# Mutating a nanobody against a helix-turn-helix regulator

The target is a helix-turn-helix transcriptional regulator from Pseudonocardiaceae, possibly just one domain of it.

Target sequence: MSQENAPEPLWSPEDLASFLKLPEKTLTKWRSDGTGPRWLKIGKHVRYNPKEVRDWMELRAARQSPPNRG

Starting nanobody, numbered sequentially along the chain: QVQLQESGGGLVQPGGSLRLSCSASGSISSFIAVGWYRQALGKQRELVANIYVGLGPNYIDSVKGRFTISRDNAKNMVYLQMNSLKPEDTAVYFCNAMDLSEEDGLILDDYWGQGTQVTVSS

Predicted complex (target, then binder):
């Protein structure tokens, strides 16, 4: 059986809030508005994949300067 | 608000090396992320490498093992050491710093330099 790399543990809203240094209620608003990173619901619990959070941040940054038409 | 300025770009032969520097006009040590993006002619801007607060360096696959990102918080500098350069690395390289905007409540803001050209050709 492969044992090369374990996936990163999923983050709770508290973990993401700590990472971004934001109140959890901001994350709740983002989820309601559809404006933050992707999330999933496992039963009652919201979870974030840290890779998808980073992808979301990086995509936002990259889009701020669309390429010129060559 | 912070201003960023890149330097260290230039023309280099394949297999060569360059070191890019990014100078910030103020402290960026507490920013969520600092990093380098690049944009080749006719393509969309893409991440190259970054450092998230509290985490180590992160790289896209095509540069792993060849590029090294680092920072010096006391000097407000971010660096990109680029080794074993290839023609496909030719692009304008932009320094980025990512933080929160207090004016709109907790919104992510990006600060960008004007870019430095890296050209890899024989």
């Amino acid at each position: 059986m492969s044992q090369e790399n374990a996936p990163e543990p999923l983050w709770s809203p508290e973990d993401l809030a700590s990472f971004l240094k934001l109140p959890e209620k901001t994350l709740t608003k983002w989820r309601s508005d559809g404006t933050g990173p992707r999330w999933l619901k496992i039963g009652k619990h919201v979870r974030y994949n840290p890779k998808e959070v980073r992808d979301w941040m990086e995509l936002r940054a990259a889009r701020q300067s669309p390429p010129n038409r060559g | 608000q912070v201003q960023l300025q890149e330097s260290g770009g230039g023309l280099v032969q394949p297999g060569g090396s360059l070191r890019l520097s990014c100078s910030a006009s103020g402290s960026i040590s507490s920013f969520i992320a600092v990093g380098w993006y690049r944009q080749a002619l006719g393509k969309q801007r893409e991440l190259v490498a970054n450092i998230y607060v509290g985490l180590g360096p992160n790289y896209i696959d095509s540069v792993k093992g060849r590029f090294t990102i680092s920072r010096d918080n006391a000097k407000n500098m971010v660096y990109l050491q680029m080794n074993s350069l290839k023609p496909e690395d030719t692009a304008v390289y932009f320094c980025n710093a990512m933080d929160l905007s207090e004016e709109d409540g907790l919104i992510l803001d990006d600060y960008w330099g004007q870019g430095t050209q890296v050209t890899v050709s024989s």

Every structure and binding effect described here comes from computation, and none has been measured.

## Round 1: Y52N and L108M

The nanobody's Tyr52, in CDR2, lies against target Phe19, Arg54, Met57 and Glu58, hydrogen bonding to Glu58 and the Arg54 backbone. Leu108, in CDR3, rests on target Trp56 and Arg60.

The pair ranks lower than the starting design, and the model cannot place the variant reliably. Asparagine probably lacks the ring's reach and surface, though the flexible methionine may share the blame.

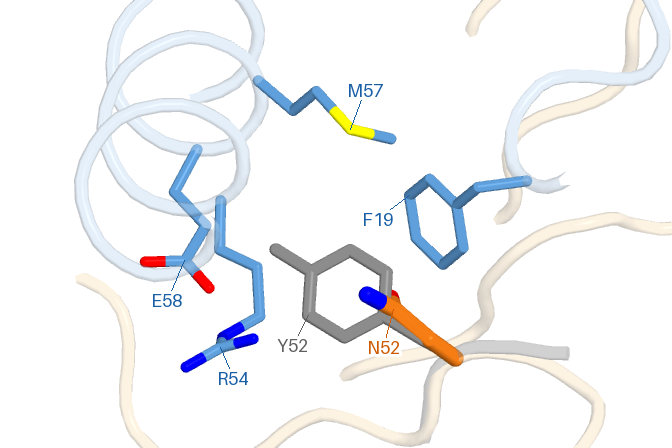
Y52N laid onto the earlier pose near Phe19, Arg54, Met57 and Glu58, with the old side chain gray, the new one orange and target residues blue. Each close-up shows one of several predicted models, with close polar atoms joined by dashes; a bond that most other predictions lack is treated as absent in the text.

## Round 2: Y52N, M98L and L108V

Y52N now comes with two CDR3 mutations. Met98 touches target Met57, and Leu108 sits against target Trp56 and Arg60.

The calculation disfavors this set, and its binding pose is uncertain. All three replacements have less reach, which may loosen the fit against the target helix. The starting sequence remains the working design.

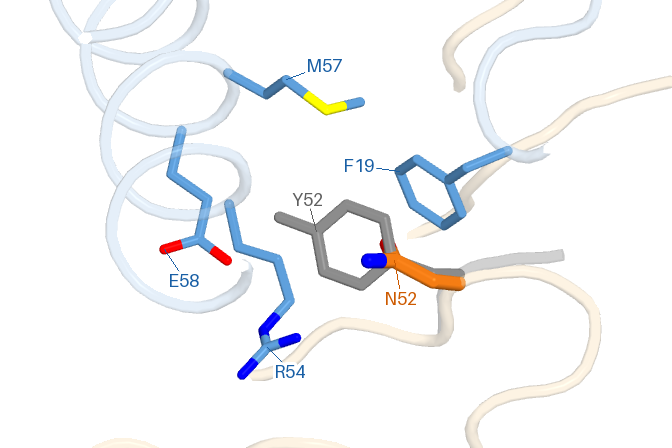
Y52N overlaid on the earlier pose, with target Phe19, Arg54, Met57 and Glu58.

## Round 3: L100P

Leu100, in CDR3, contacts Leu22 in a target loop.

The modelled interaction gets stronger. Pro100 keeps the Leu22 contact and also meets target Lys21. Proline restricts the backbone while offering a compact nonpolar surface, so it may hold CDR3 in a shape that suits this loop. L100P joins the working design.

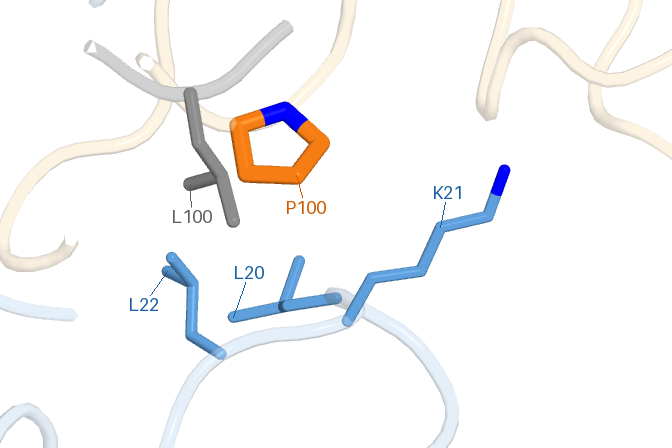
L100P beside target Leu20, Lys21 and Leu22.

## Round 4: G105E

Gly105, in CDR3, hydrogen bonds through its backbone to target Thr26.

The variant is far less likely to bind, by the model, and has no dependable pose. Glycine can adopt backbone angles that other residues resist. With its present neighbors, the loop may need that freedom or have no room for glutamate.

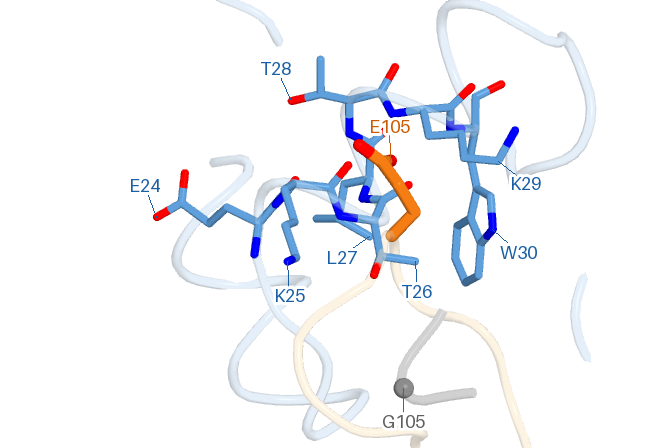
G105E superimposed on the earlier pose, near target Lys25, Thr26, Lys29 and Trp30.

## Round 5: G105W

The same glycine, with its backbone bond to target Thr26, becomes a large aromatic residue.

This ranks far lower too, with no trustworthy placement. Since two very different side chains fare badly, charge alone is an unlikely explanation. Crowding or backbone strain in this version of CDR3 would fit both.

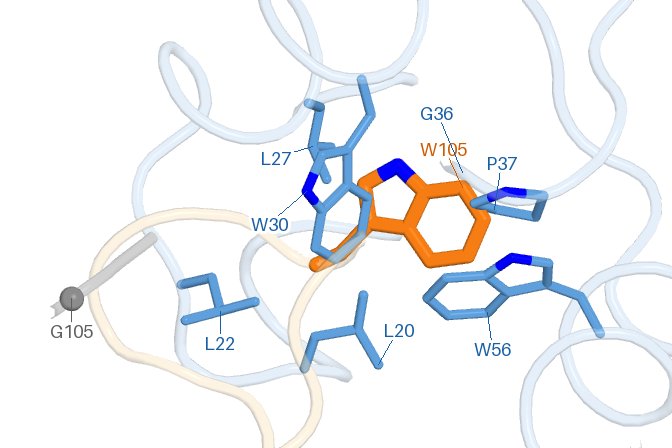
G105W laid onto the earlier pose, among target Leu22, Leu27, Trp30 and Trp56.

## Round 6: G105E and D109Y

Glutamate again replaces Gly105, the backbone partner of target Thr26. Asp109, also in CDR3, has no persistent target contact.

The pair is far inferior by the score, and the model settles on no clear pose. G105E alone gave a large drop, so this shows only that Tyr109 does not rescue it.

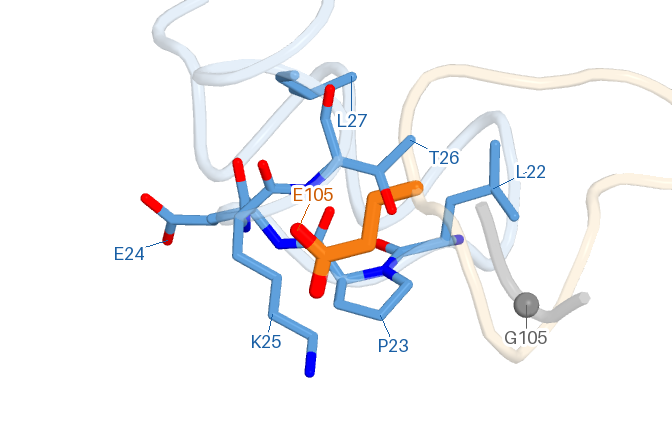
G105E overlaid on the earlier pose, beside the target stretch from Leu22 to Leu27.

## Round 7: A33S, G105E and L106N

Ala33, in CDR1, makes no lasting target contact. In CDR3, Gly105 bonds to target Thr26, while Leu106 leans on Thr26 and hydrogen bonds through its backbone to target Trp30.

The calculation strongly disfavors the combination and leaves its placement unresolved. Glu105 could account for that in this background, so little can be concluded about Ser33 or Asn106.

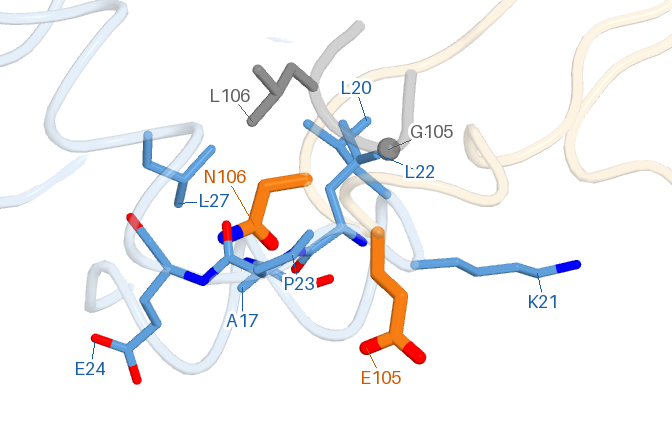
L106N and G105E superimposed on the earlier pose, near target Leu20, Lys21, Leu22 and Pro23.

## Round 8: S30V

Ser30, in CDR1, makes a backbone hydrogen bond to target Lys21.

The modelled interaction gets much weaker, and no reliable pose emerges. Valine has the same backbone groups, so the contact alone does not explain this. Its branched, nonpolar side chain may disturb the local shape of CDR1.

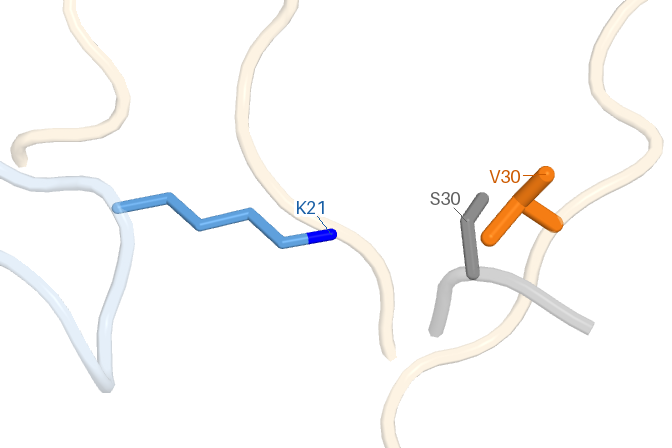
S30V laid onto the earlier pose, next to target Lys21.

## Round 9: M98G

The nanobody's Met98 lies against target Met57, and glycine removes its side chain entirely.

The variant ranks far below the working design and cannot be positioned with confidence. The deletion probably leaves a gap in the hydrophobic packing, and it may also make the base of CDR3 too flexible.

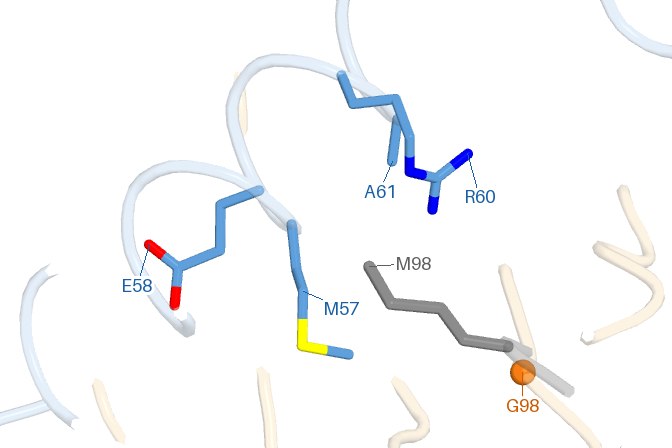
M98G overlaid on the earlier pose, with target Met57, Glu58, Arg60 and Ala61.

## Round 10: G105E, L106N and I107E

Three consecutive CDR3 residues change. Gly105 and Leu106 make backbone bonds to target Thr26 and Trp30 respectively, and Leu106 also rests on Thr26. Ile107 only grazes target Leu22 and Trp30.

By the model, this variant is less likely to bind, and its pose is uncertain. The drop is smaller than with G105E alone, hinting that neighboring residues affect how well the loop accommodates Glu105. The working design still carries only L100P.

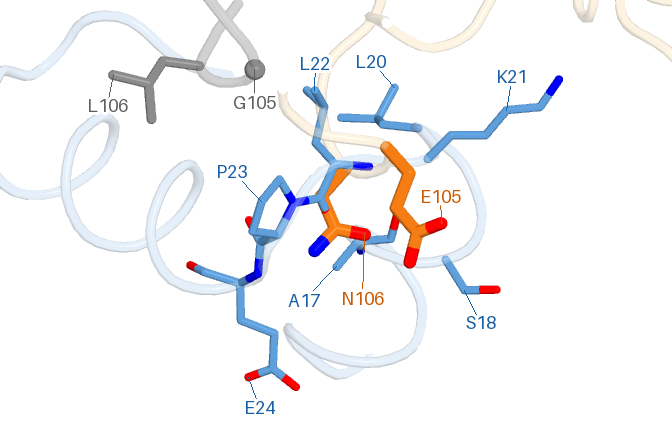
L106N and G105E laid onto the earlier pose, near target Leu20, Lys21, Leu22 and Pro23.

## Round 11: N50S, Y52W and N58H

All three mutations are in CDR2. Asn50 hydrogen bonds to target Glu58, which the nanobody's Asn58 only brushes. Tyr52 lies against target Arg54, Met57 and Glu58, bonding to Glu58 and the Arg54 backbone.

The set is inferior by the score. Ser50, Trp52 and His58 each hydrogen bond to target Glu58. Trp52 keeps the tyrosine's packing and adds target Phe19, while His58 and the nanobody's Leu55 meet target Arg54. However, the bond to the Arg54 backbone disappears. That loss may outweigh the added contacts, though no single mutation can be blamed.

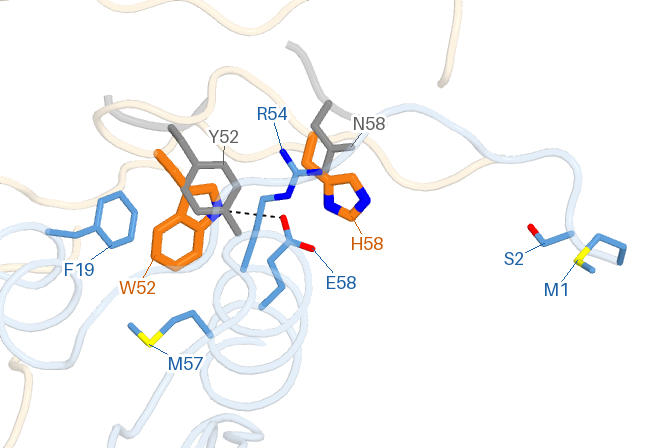
Y52W and N58H with target Phe19, Arg54, Met57 and Glu58.

## Round 12: Y52N

This time Tyr52 changes alone, giving up the ring that spans target Arg54, Met57 and Glu58 and the hydroxyl available for hydrogen bonding.

The variant is strongly disfavored by the calculation, with no convincing pose. Y52N is therefore damaging without any other mutation. Asparagine can form hydrogen bonds, but it is probably too short to make the same ones or cover Met57.

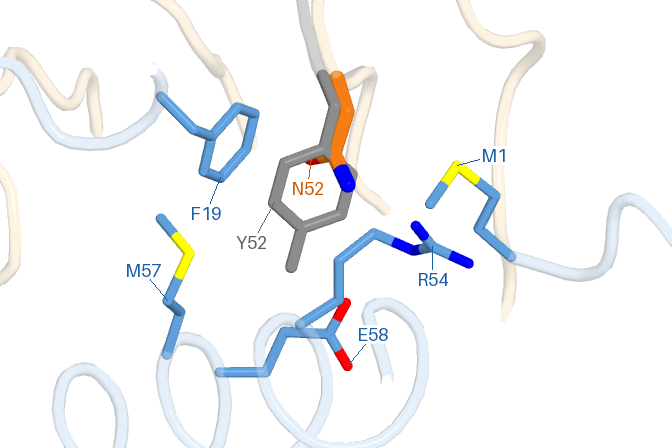
Y52N superimposed on the earlier pose, facing target Phe19, Arg54, Met57 and Glu58.

## Round 13: I107F and D110E

In CDR3, Ile107 lightly touches target Leu22 and Trp30. Asp110 forms a salt bridge with target Arg60 and sits against Ala61 and Gln64.

The pair ranks far lower, and the model loses a clear placement. Glutamate keeps the charge, but its extra length may misalign the salt bridge. Phenylalanine could equally crowd the loop, and this round cannot separate the two.

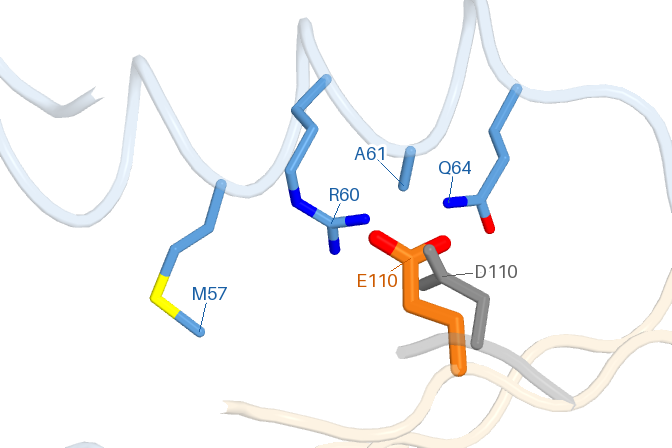
D110E laid onto the earlier pose, near target Met57, Arg60, Ala61 and Gln64.

## Round 14: E102I, L106N and D109Y

Neither Glu102 nor Asp109, both in CDR3, has a stable target contact. Leu106 rests on target Thr26 and bonds through its backbone to Trp30.

The modelled interaction becomes much stronger. Asn106 lies against target Pro23 and Thr26 and hydrogen bonds to Thr26, although the Trp30 bond is absent. Ile102 skims target Lys21 and Leu22, and Tyr109 still has no steady partner.

An amide plausibly suits the threonine's hydroxyl better than leucine does, and replacing two acidic residues may alter the loop's preferred shape. The credit belongs to the group, and all three enter the working design.

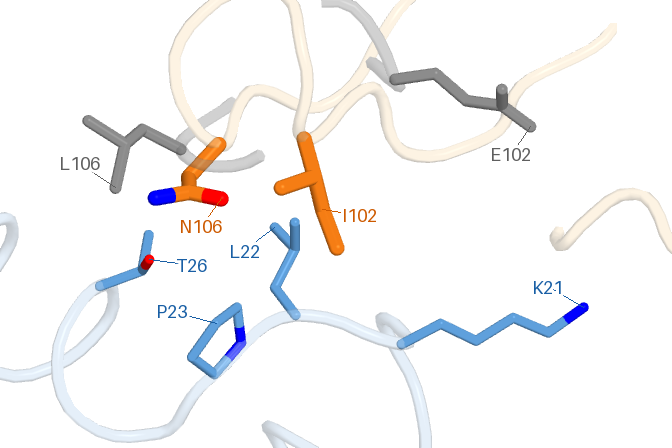
L106N and E102I beside target Lys21, Leu22, Pro23 and Thr26.

## Round 15: G105E and I107E

In the updated CDR3, Gly105 no longer has a steady target contact, and Ile107 only brushes target Leu22.

The calculation favors the pair, and both are carried forward. Glu105 makes a backbone hydrogen bond to target Thr26, while Glu107 remains in light contact with Leu22. Elsewhere in CDR3, Asp99 gains a salt bridge with target Lys21, Asn106 a backbone bond to Trp30, and Leu108 a contact with Leu20.

Neither glutamate forms a salt bridge itself, so the gain may come from the loop settling differently. Round 10 had the same residues at 105 to 107 and ranked lower than its parent. Only Ile102 and Tyr109 distinguish the two variants, suggesting that one or both make this segment workable.

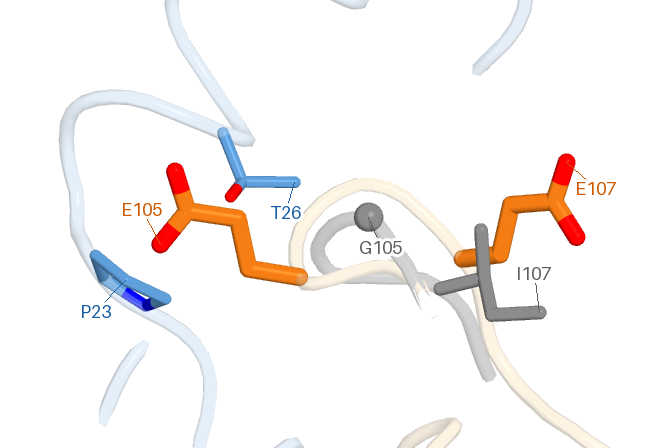
G105E and I107E near target Pro23 and Thr26.

## Round 16: P100V and D110S

Pro100 sits against target Lys21 and Leu22. Asp110 pairs with target Arg60 and contacts Ala61 and Gln64.

The variant is far less likely to bind, by the model. Val100 keeps the proline's contacts, but Ser110 loses the salt bridge and only grazes Ala61 and Gln64. Glu105 also loses its bond to target Thr26, while the nanobody's Val53 gains a contact with target Phe19. The missing charge pair is a plausible cause, though a less constrained backbone at 100 may contribute. Neither mutation is kept.

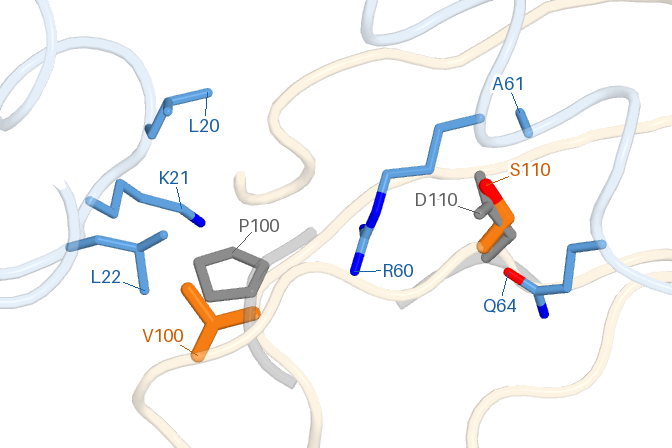
P100V and D110S with target Leu20, Lys21, Leu22, Arg60, Ala61 and Gln64.

## The final design and what the target wants

The best design comes from round 15 and carries L100P, E102I, G105E, L106N, I107E and D109Y, all in CDR3. It ranks far higher than the start, with a confidently predicted interface.

Final sequence: QVQLQESGGGLVQPGGSLRLSCSASGSISSFIAVGWYRQALGKQRELVANIYVGLGPNYIDSVKGRFTISRDNAKNMVYLQMNSLKPEDTAVYFCNAMDPSIEDENELYDYWGQGTQVTVSS

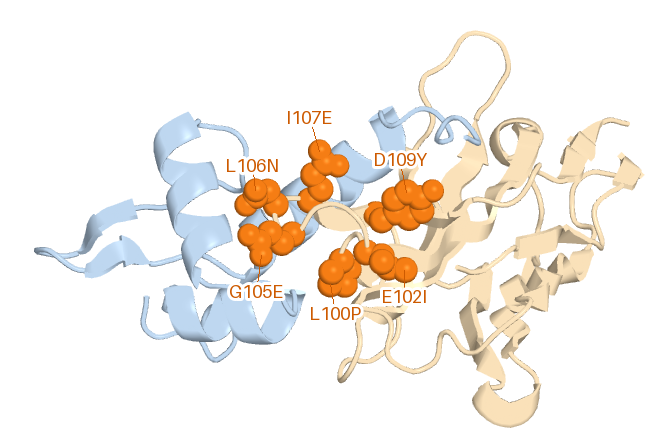
The final complex, with the target pale blue, the nanobody pale orange and side chains that differ from the start as orange spheres.

The predictions favor nonpolar cover for target Phe19, Leu20, Leu22, Trp56 and Met57, supplied by the nanobody's Ile32, Tyr52, Met98 and Leu108. Tyrosine suits position 52 because it combines packing with hydrogen bonds to the target's Arg54 backbone and Glu58, which Asn50 also engages. Framework residues Tyr37, Arg45, Leu47 and Trp112 extend the contact over target Glu58, Ala61 and Ala62.

Around that patch, they favor well-placed polar groups: Asp110 opposite target Arg60, Asp99 opposite Lys21, and Asn106 at Thr26. Small Ser30 and constrained Pro100 suit the target's Lys21 loop, while the backbone at 105 and 106 bonds to target Thr26 and Trp30.

They disfavor shrinking Tyr52 to asparagine, stripping Met98 to glycine and putting valine at 30. Both variants that replace Asp110 also rank far lower, though each includes another mutation. Position 105 depends on context: glutamate is favored only alongside Ile102, Asn106, Glu107 and Tyr109, so that stretch of CDR3 is best treated as a unit.